# Designing a minibinder for a bacterial rRNA maturation factor

The target is a bacterial rRNA maturation factor.

Target sequence: MIKVNVYKQSNYPIKATKIKAVVQLVLEKNGIMSDSTVEVALVGRKKIAELAMSYLGESEQVAGEHPVLAFPDSEIDQPFIYQPGHDLYLGEIIIGYPKAVETANTSGKLVEQVVLELAEHGALHLAGIHHD

Starting binder: QKLTKEEALEEAKELHKRRMRILAINMAALLQPYENDPNPSEEAKEKIEEAYEIGRRSHKTIIKEYKEEKAEIIKEYQ

Predicted starting complex, target first:
Amino acid sequence: MIKVNVYKQSNYPIKATKIKAVVQLVLEKNGIMSDSTVEVALVGRKKIAELAMSYLGESEQVAGEHPVLAFPDSEIDQPFIYQPGHDLYLGEIIIGYPKAVETANTSGKLVEQVVLELAEHGALHLAGIHHD
Amino acid sequence: QKLTKEEALEEAKELHKRRMRILAINMAALLQPYENDPNPSEEAKEKIEEAYEIGRRSHKTIIKEYKEEKAEIIKEYQ
């Protein structure tokens, strides 16, 4: 069973249950069958910029413009959110909510739709899917 | 099927209307948690101001892209 935990850094008006469902479905369809845990975090621009600068070596100018980052367990020394001692840990999906809102506005999509698309993208990254 | 100039301009206008409507919906949702707080904390004030900035940037982008789309259509159909 894939357990998806959702953390919101601020009072973001989006339903965690839909995020959990999308991430579970993507991982299951891409071969993740073992009992596993994934963390999804909805964060502000400052937090995602910190992660991009620290773990990807990006300049401050571009680091906060990420709508999503995915960190497979093999790419981090310790979880940003997840506590050790649980099932197989797949990693973390970090969604920059302010950038997601801006993307949704300019794309003519509801914020929920964009957030779900970003969660799907992050889940594919955790599953190691790169289409040839 | 190729669009006429008039059809292309009408499609651009309908897309613009949709983007403006969705902008309003998304911004209302983002601000909703703060609507009924007559004495917001400094953190809440900061989040409200951040929301307004997102809306202003989005609005500016939507307007700019609409003007560019119209200009490109007019140029293409000369």

Every structure and binding outcome here is computed rather than measured.

## Helix 1 and its neighbours

Problem: In the binder's helix 1, I22 rests against target G108 and K109, and P33 against target N11. If I22->Y + P33->T were the only difference from the starting design, would predicted binding remain the same?

Solution: No, it would decrease. The binder docks differently, with Y22 against target Y55, F71 and P72, hydrogen bonding to the P72 backbone, and T33 against target H121. Tyrosine may be too bulky for the original site. The starting design remains the running best.

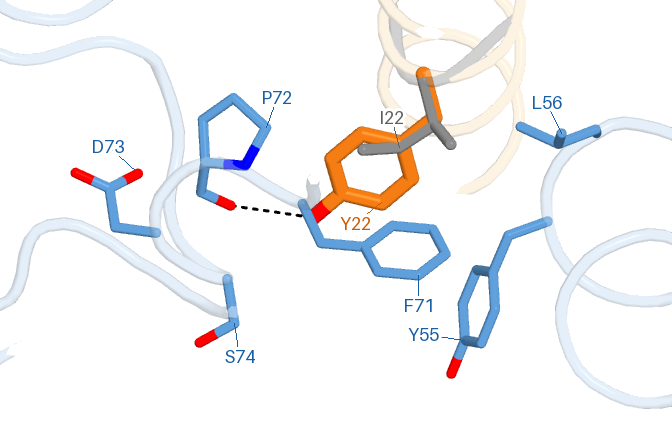
I22->Y near target Y55, F71 and P72, with the old binder overlaid on the new pose (old side chain gray, new orange, target blue). Here and below, any dashes link polar atoms that lie close in one sampled model; only those that persist from model to model count as bonds in the text.

Problem: Binder I25 grazes target L110, and P33 meets target N11. Should I25->Y + P33->K be avoided?

Solution: Yes, predicted binding drops sharply, and no reliable pose emerges. Both replacements are larger, so crowding is plausible.

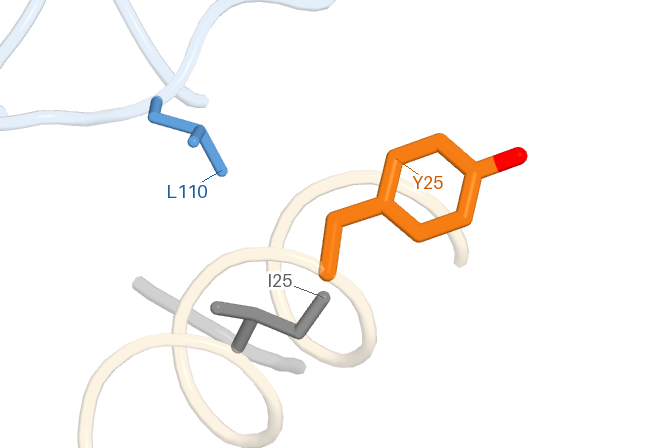
I25->Y beside target L110.

Problem: Binder R19 hydrogen bonds to the target T106 backbone, while E50, in helix 2, lies against target P98. How does R19->H + E50->Y fare against the running best?

Solution: It fares far worse in the prediction, with no dependable placement. Rings may fit poorly where flexible, charged chains sat.

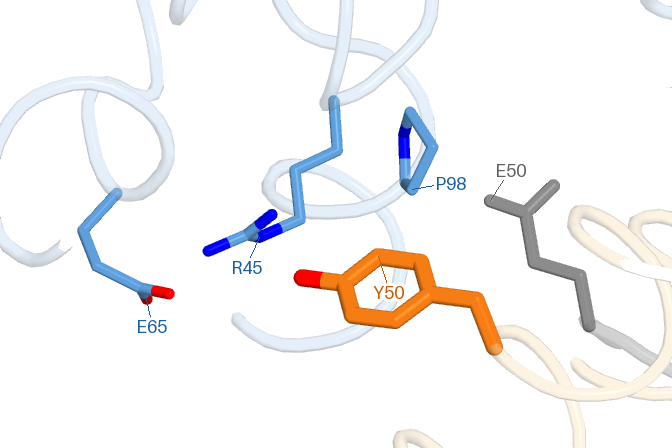
E50->Y with target R45, E65 and P98.

Problem: Binder K13 makes no lasting target contact, and L23 leans on target N105. Is predicted binding with K13->E + L23->F stronger or weaker?

Solution: Stronger, and this becomes the running best. E13 stays off the interface, while F23 still meets N105, perhaps covering it more fully with its flat ring. Binder R57 also gains a salt bridge to target E65, though it nears the like-charged target K99. Neither mutation can claim sole credit.

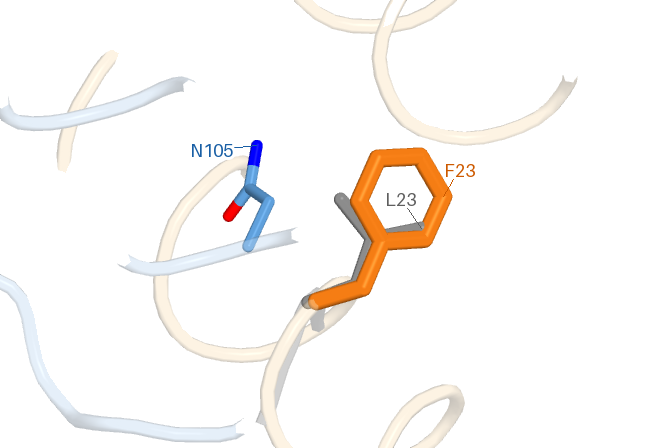
L23->F against target N105.

## Around target P98 and N105

Problem: Binder R19 bonds to the target T106 backbone, E50 touches target P98, and S58 hydrogen bonds to target N105. Is R19->Y + E50->N + S58->R likely to hurt the interaction?

Solution: Yes, it likely hurts badly, and the docking becomes uncertain. Arginine may not fit where a small serine meets N105.

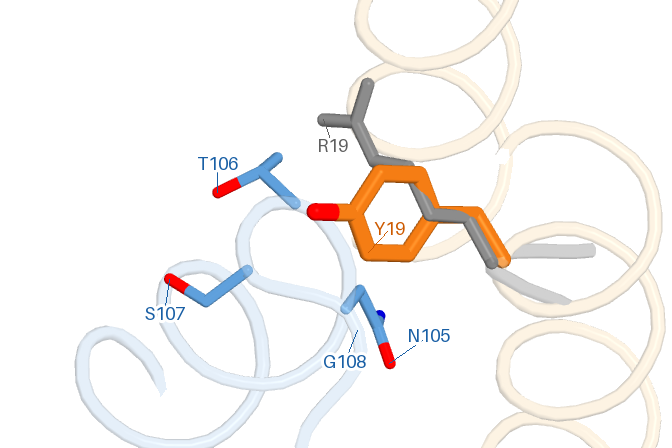
R19->Y, overlaid on the earlier pose, near target N105, T106 and G108.

Problem: Binder M27 brushes target V101 and N105, and L30 sits against target Y97. Does M27->D + L30->W strengthen, weaken or preserve predicted binding?

Solution: It weakens it greatly. The binder adopts another pose, where D27 has no lasting contact and W30 hydrogen bonds to target E58 and H66 and touches V62, E65 and P67. A charge and a bulky ring may both disturb the original nonpolar patch.

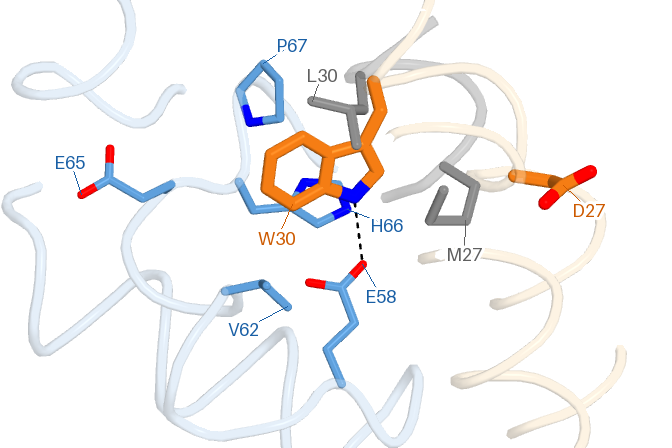
M27->D + L30->W with target E58, V62 and H66, the old binder overlaid on the new pose.

Problem: Binder I22 covers target G108, K109 and L110, E50 touches target P98, and I54 covers target P98, V101 and E102. With I22->N + E50->Q + I54->R, would predicted binding remain the same?

Solution: No, it would fall steeply, leaving no credible pose. Trading two isoleucines for polar side chains probably costs hydrophobic packing on both helices.

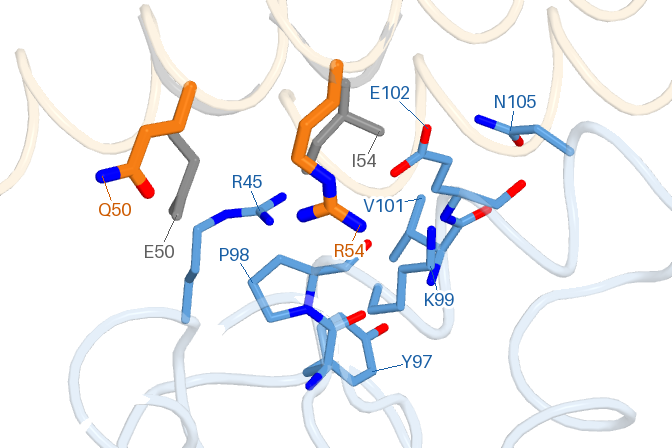
E50->Q + I54->R, overlaid on the earlier pose, near target R45, P98, V101 and E102.

Problem: Binder F23 lies on target N105, and I54 on target P98, V101 and E102. Should F23->Q + I54->V be avoided?

Solution: Yes, modelled binding drops heavily, and the complex is no longer reliably placed. Glutamine lacks the ring and valine is one carbon shorter, so both may reduce nonpolar contact.

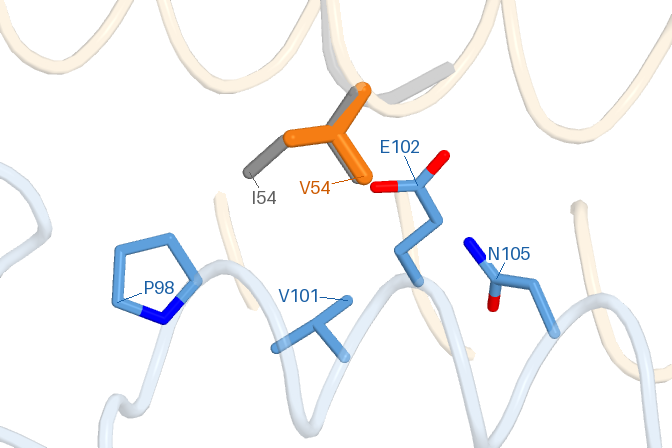
I54->V, overlaid on the earlier pose, near target P98, V101 and E102.

## Charged positions and the target T106 backbone

Problem: Binder R19 bonds to the target T106 backbone, and R57 forms salt bridges with target E65 and E102, close to K99. How does R19->E + R57->I fare?

Solution: Far worse, by prediction, with no convincing pose. Isoleucine cannot form salt bridges, and glutamate cannot donate arginine's hydrogen bond, so either loss could contribute.

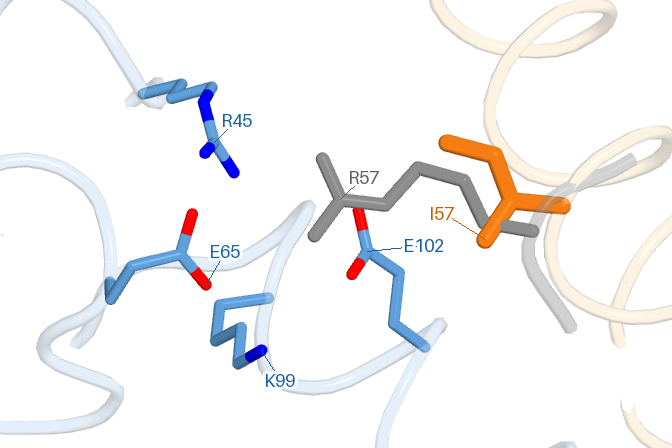
R57->I with target E65, K99 and E102.

Problem: Binder R19 has its bond to the target T106 backbone, while K47 only skims target S10. Is predicted binding with R19->T + K47->R stronger or weaker?

Solution: Stronger, making this the running best. T19 loses the hydrogen bond and just grazes target N105 and G108, and R47 still skims S10. These contacts do not explain the gain, but they show that the bond is dispensable here.

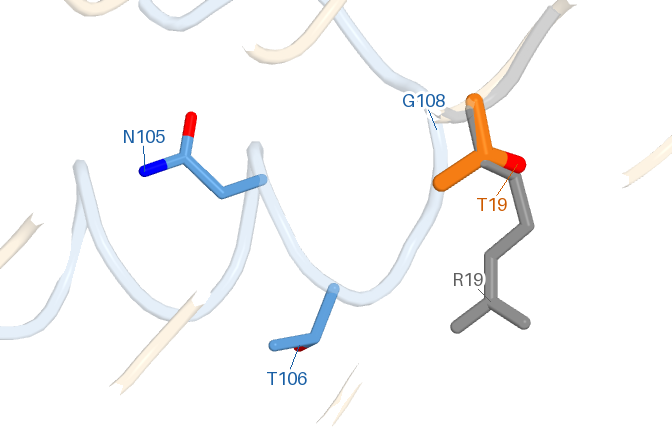
R19->T near target N105, T106 and G108.

Problem: In binder helix 1, T19 grazes target N105 and G108, A24 has no lasting contact, and I25 brushes target L110. Is T19->R + A24->P + I25->S likely to hurt the interaction?

Solution: No, it should actually help, and all three mutations enter the running best. R19 regains the T106 backbone bond, P24 stays off the target, and S25 brushes L110. Binder R18 now meets target G108, and L30 gains target Y97 and P98. Binder I54 loses target V101, while R57 loses its bridge to target E65 and moves away from the like-charged target R45. Proline usually strains a helix and may subtly reseat this one, but no mutation is tested alone.

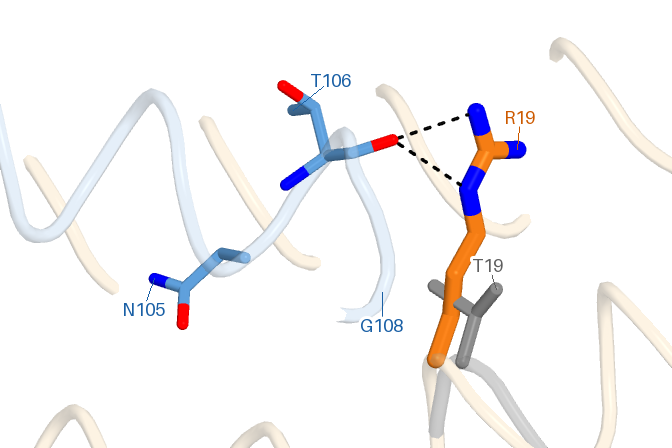
T19->R near target N105, T106 and G108.

## The periphery of the interface

Problem: Binder K2, in a loop, and K64 and E76, in helix 2, make no lasting target contacts. Does K2->R + K64->E + E76->R strengthen, weaken or preserve predicted binding?

Solution: It weakens it greatly. The new residues also stay off the target, yet the pose shifts and binder N26 loses its packing against target V111. Direct contacts do not explain this, though altered charges might affect the binder's own helices.

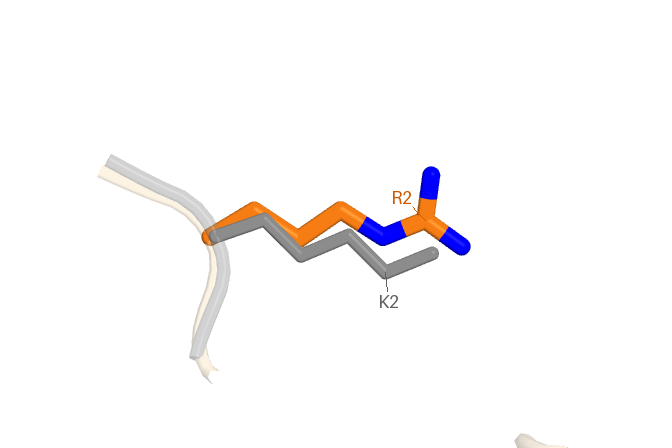
K2->R, with the old binder overlaid on the new pose and no target residue close enough to draw.

Problem: Binder P33 nestles against target S10, N11 and Y12, E46 forms a salt bridge with target K46, and E50 now touches target R45. With P33->N + E46->N + E50->A, would predicted binding remain the same?

Solution: No, it would plunge, with no trustworthy pose. Removing two acids beside basic target residues probably hurts, as may losing the proline ring.

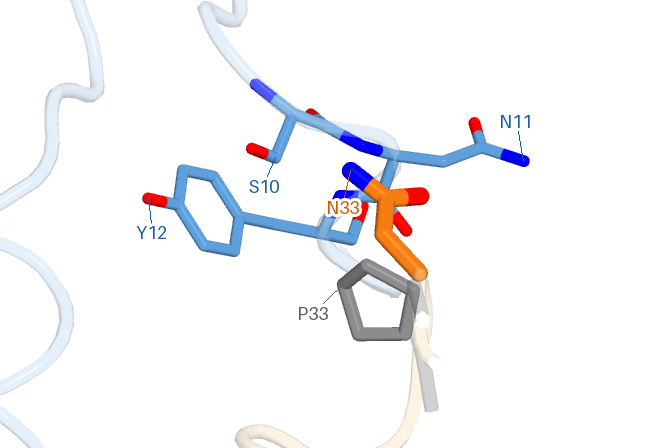
P33->N, overlaid on the earlier pose, near target S10, N11 and Y12.

## Target residues P98 to V111

Problem: Binder M27 brushes target V101 and N105, and I54 rests on target P98 and E102. Should M27->A + I54->K be avoided?

Solution: Yes, predicted binding drops sharply, and no clear pose forms. Lysine might seem to suit E102, but as with arginine and valine, isoleucine's nonpolar shape may be missed. None of those mutations is tested alone.

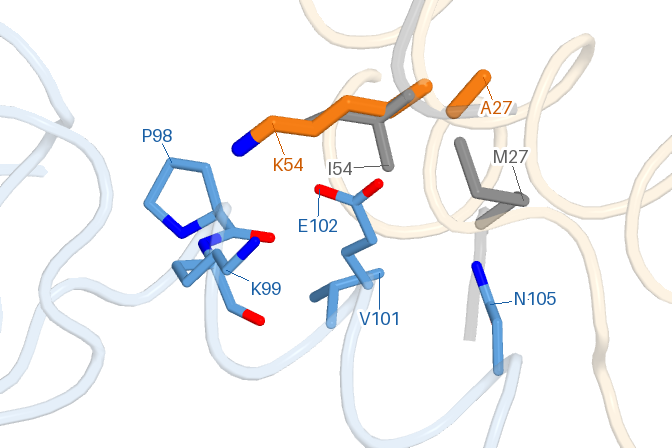
M27->A + I54->K, overlaid on the earlier pose, near target P98, V101, E102 and N105.

Problem: Binder F23 covers target N105. Binder N26 hydrogen bonds to target N105 and the K109 and V111 backbones, and touches L110 and V111. How does F23->Q + N26->S fare?

Solution: Far worse in the model, without a dependable pose. Serine is probably too short to reproduce the amide's network, although F23->Q appears in an earlier weak variant too.

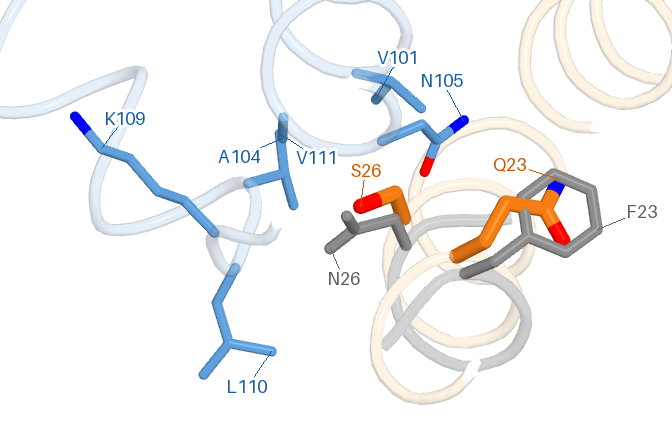
F23->Q + N26->S, overlaid on the earlier pose, near target N105, K109 and V111.

Problem: Binder I22 covers target G108 to L110, E50 touches target R45, and S58 hydrogen bonds to target N105. Is predicted binding with I22->T + E50->Q + S58->G stronger or weaker?

Solution: Much weaker. T22 keeps the same neighbours, but Q50 only grazes R45 and G58 has no lasting contact. Binder T61 loses target T106, and R57 approaches the like-charged R45. Losing the serine hydroxyl and a negative charge may loosen helix 2.

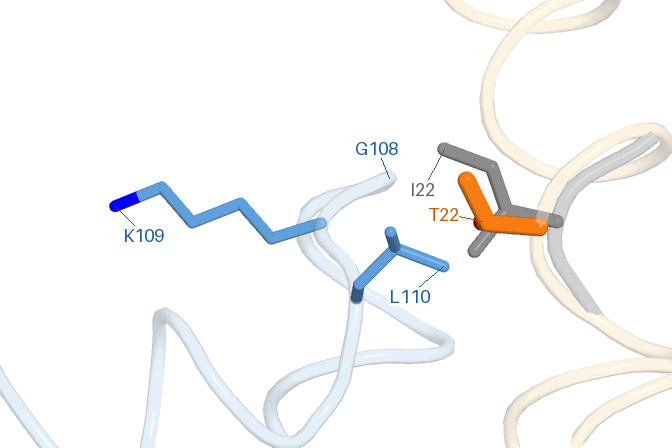
I22->T with target G108, K109 and L110.

Problem: Binder R19 bonds to the target T106 backbone, F23 covers target N105, and E50 touches target R45. Is R19->E + F23->N + E50->K likely to hurt the interaction?

Solution: Yes, it likely hurts severely, and the docking is unresolved. K50 may repel R45, and N23 offers little nonpolar surface.

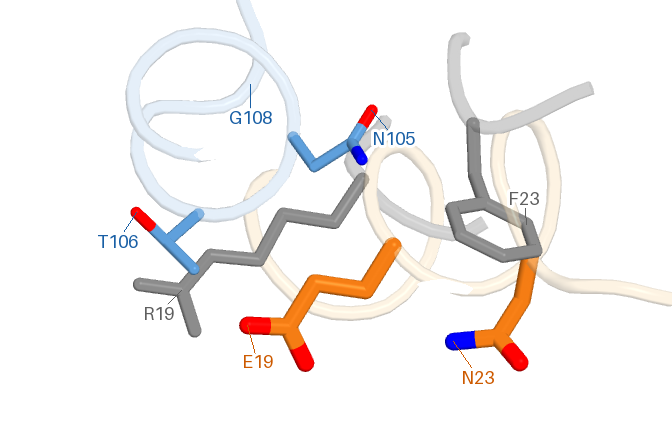
R19->E + F23->N, overlaid on the earlier pose, near target N105, T106 and G108.

## What the target wants

The overall best carries K13->E + L23->F + A24->P + I25->S + K47->R, with R19 restored. Its predicted binding is far better than the start's, and its interface is confidently modelled.

Final binder: QKLTKEEALEEAEELHKRRMRIFPSNMAALLQPYENDPNPSEEAKERIEEAYEIGRRSHKTIIKEYKEEKAEIIKEYQ

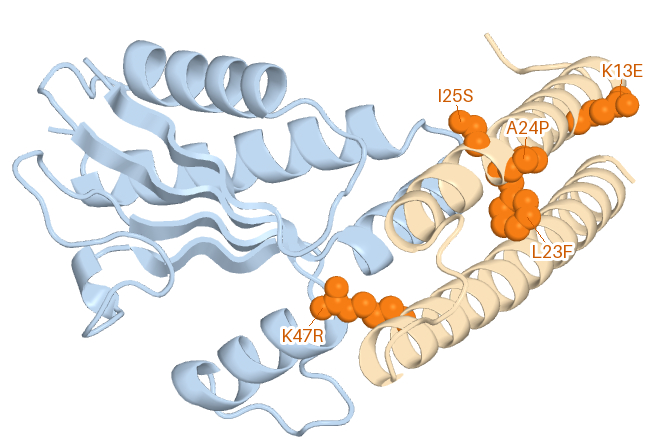
The final complex, with the target pale blue, the binder pale orange and side chains that differ from the start as orange spheres.

The predictions favor small polar binder residues around target N105: S58 bonds to it, and the N26 amide reaches both it and the K109 and V111 backbones. Nonpolar binder residues surround them, with F23 on N105, I22 on G108 to L110, L30 on Y97, P98 and V101, and I54 on P98 and E102.

At the edges, they favor binder R57 opposite target E102, and acidic E46 and E50 opposite target K46 and R45. Binder P33 packs against target S10 to Y12, and R47 hydrogen bonds to target S10. Binder R19 reaches the target T106 backbone, although threonine is tolerated there.

The predictions argue against polar replacements at binder positions 22, 23 and 54, bulky rings at 22 and 30, and replacing N26, E50 or S58. Even distant charge changes deserve care. Because every variant combines mutations, these preferences are inferences about individual positions.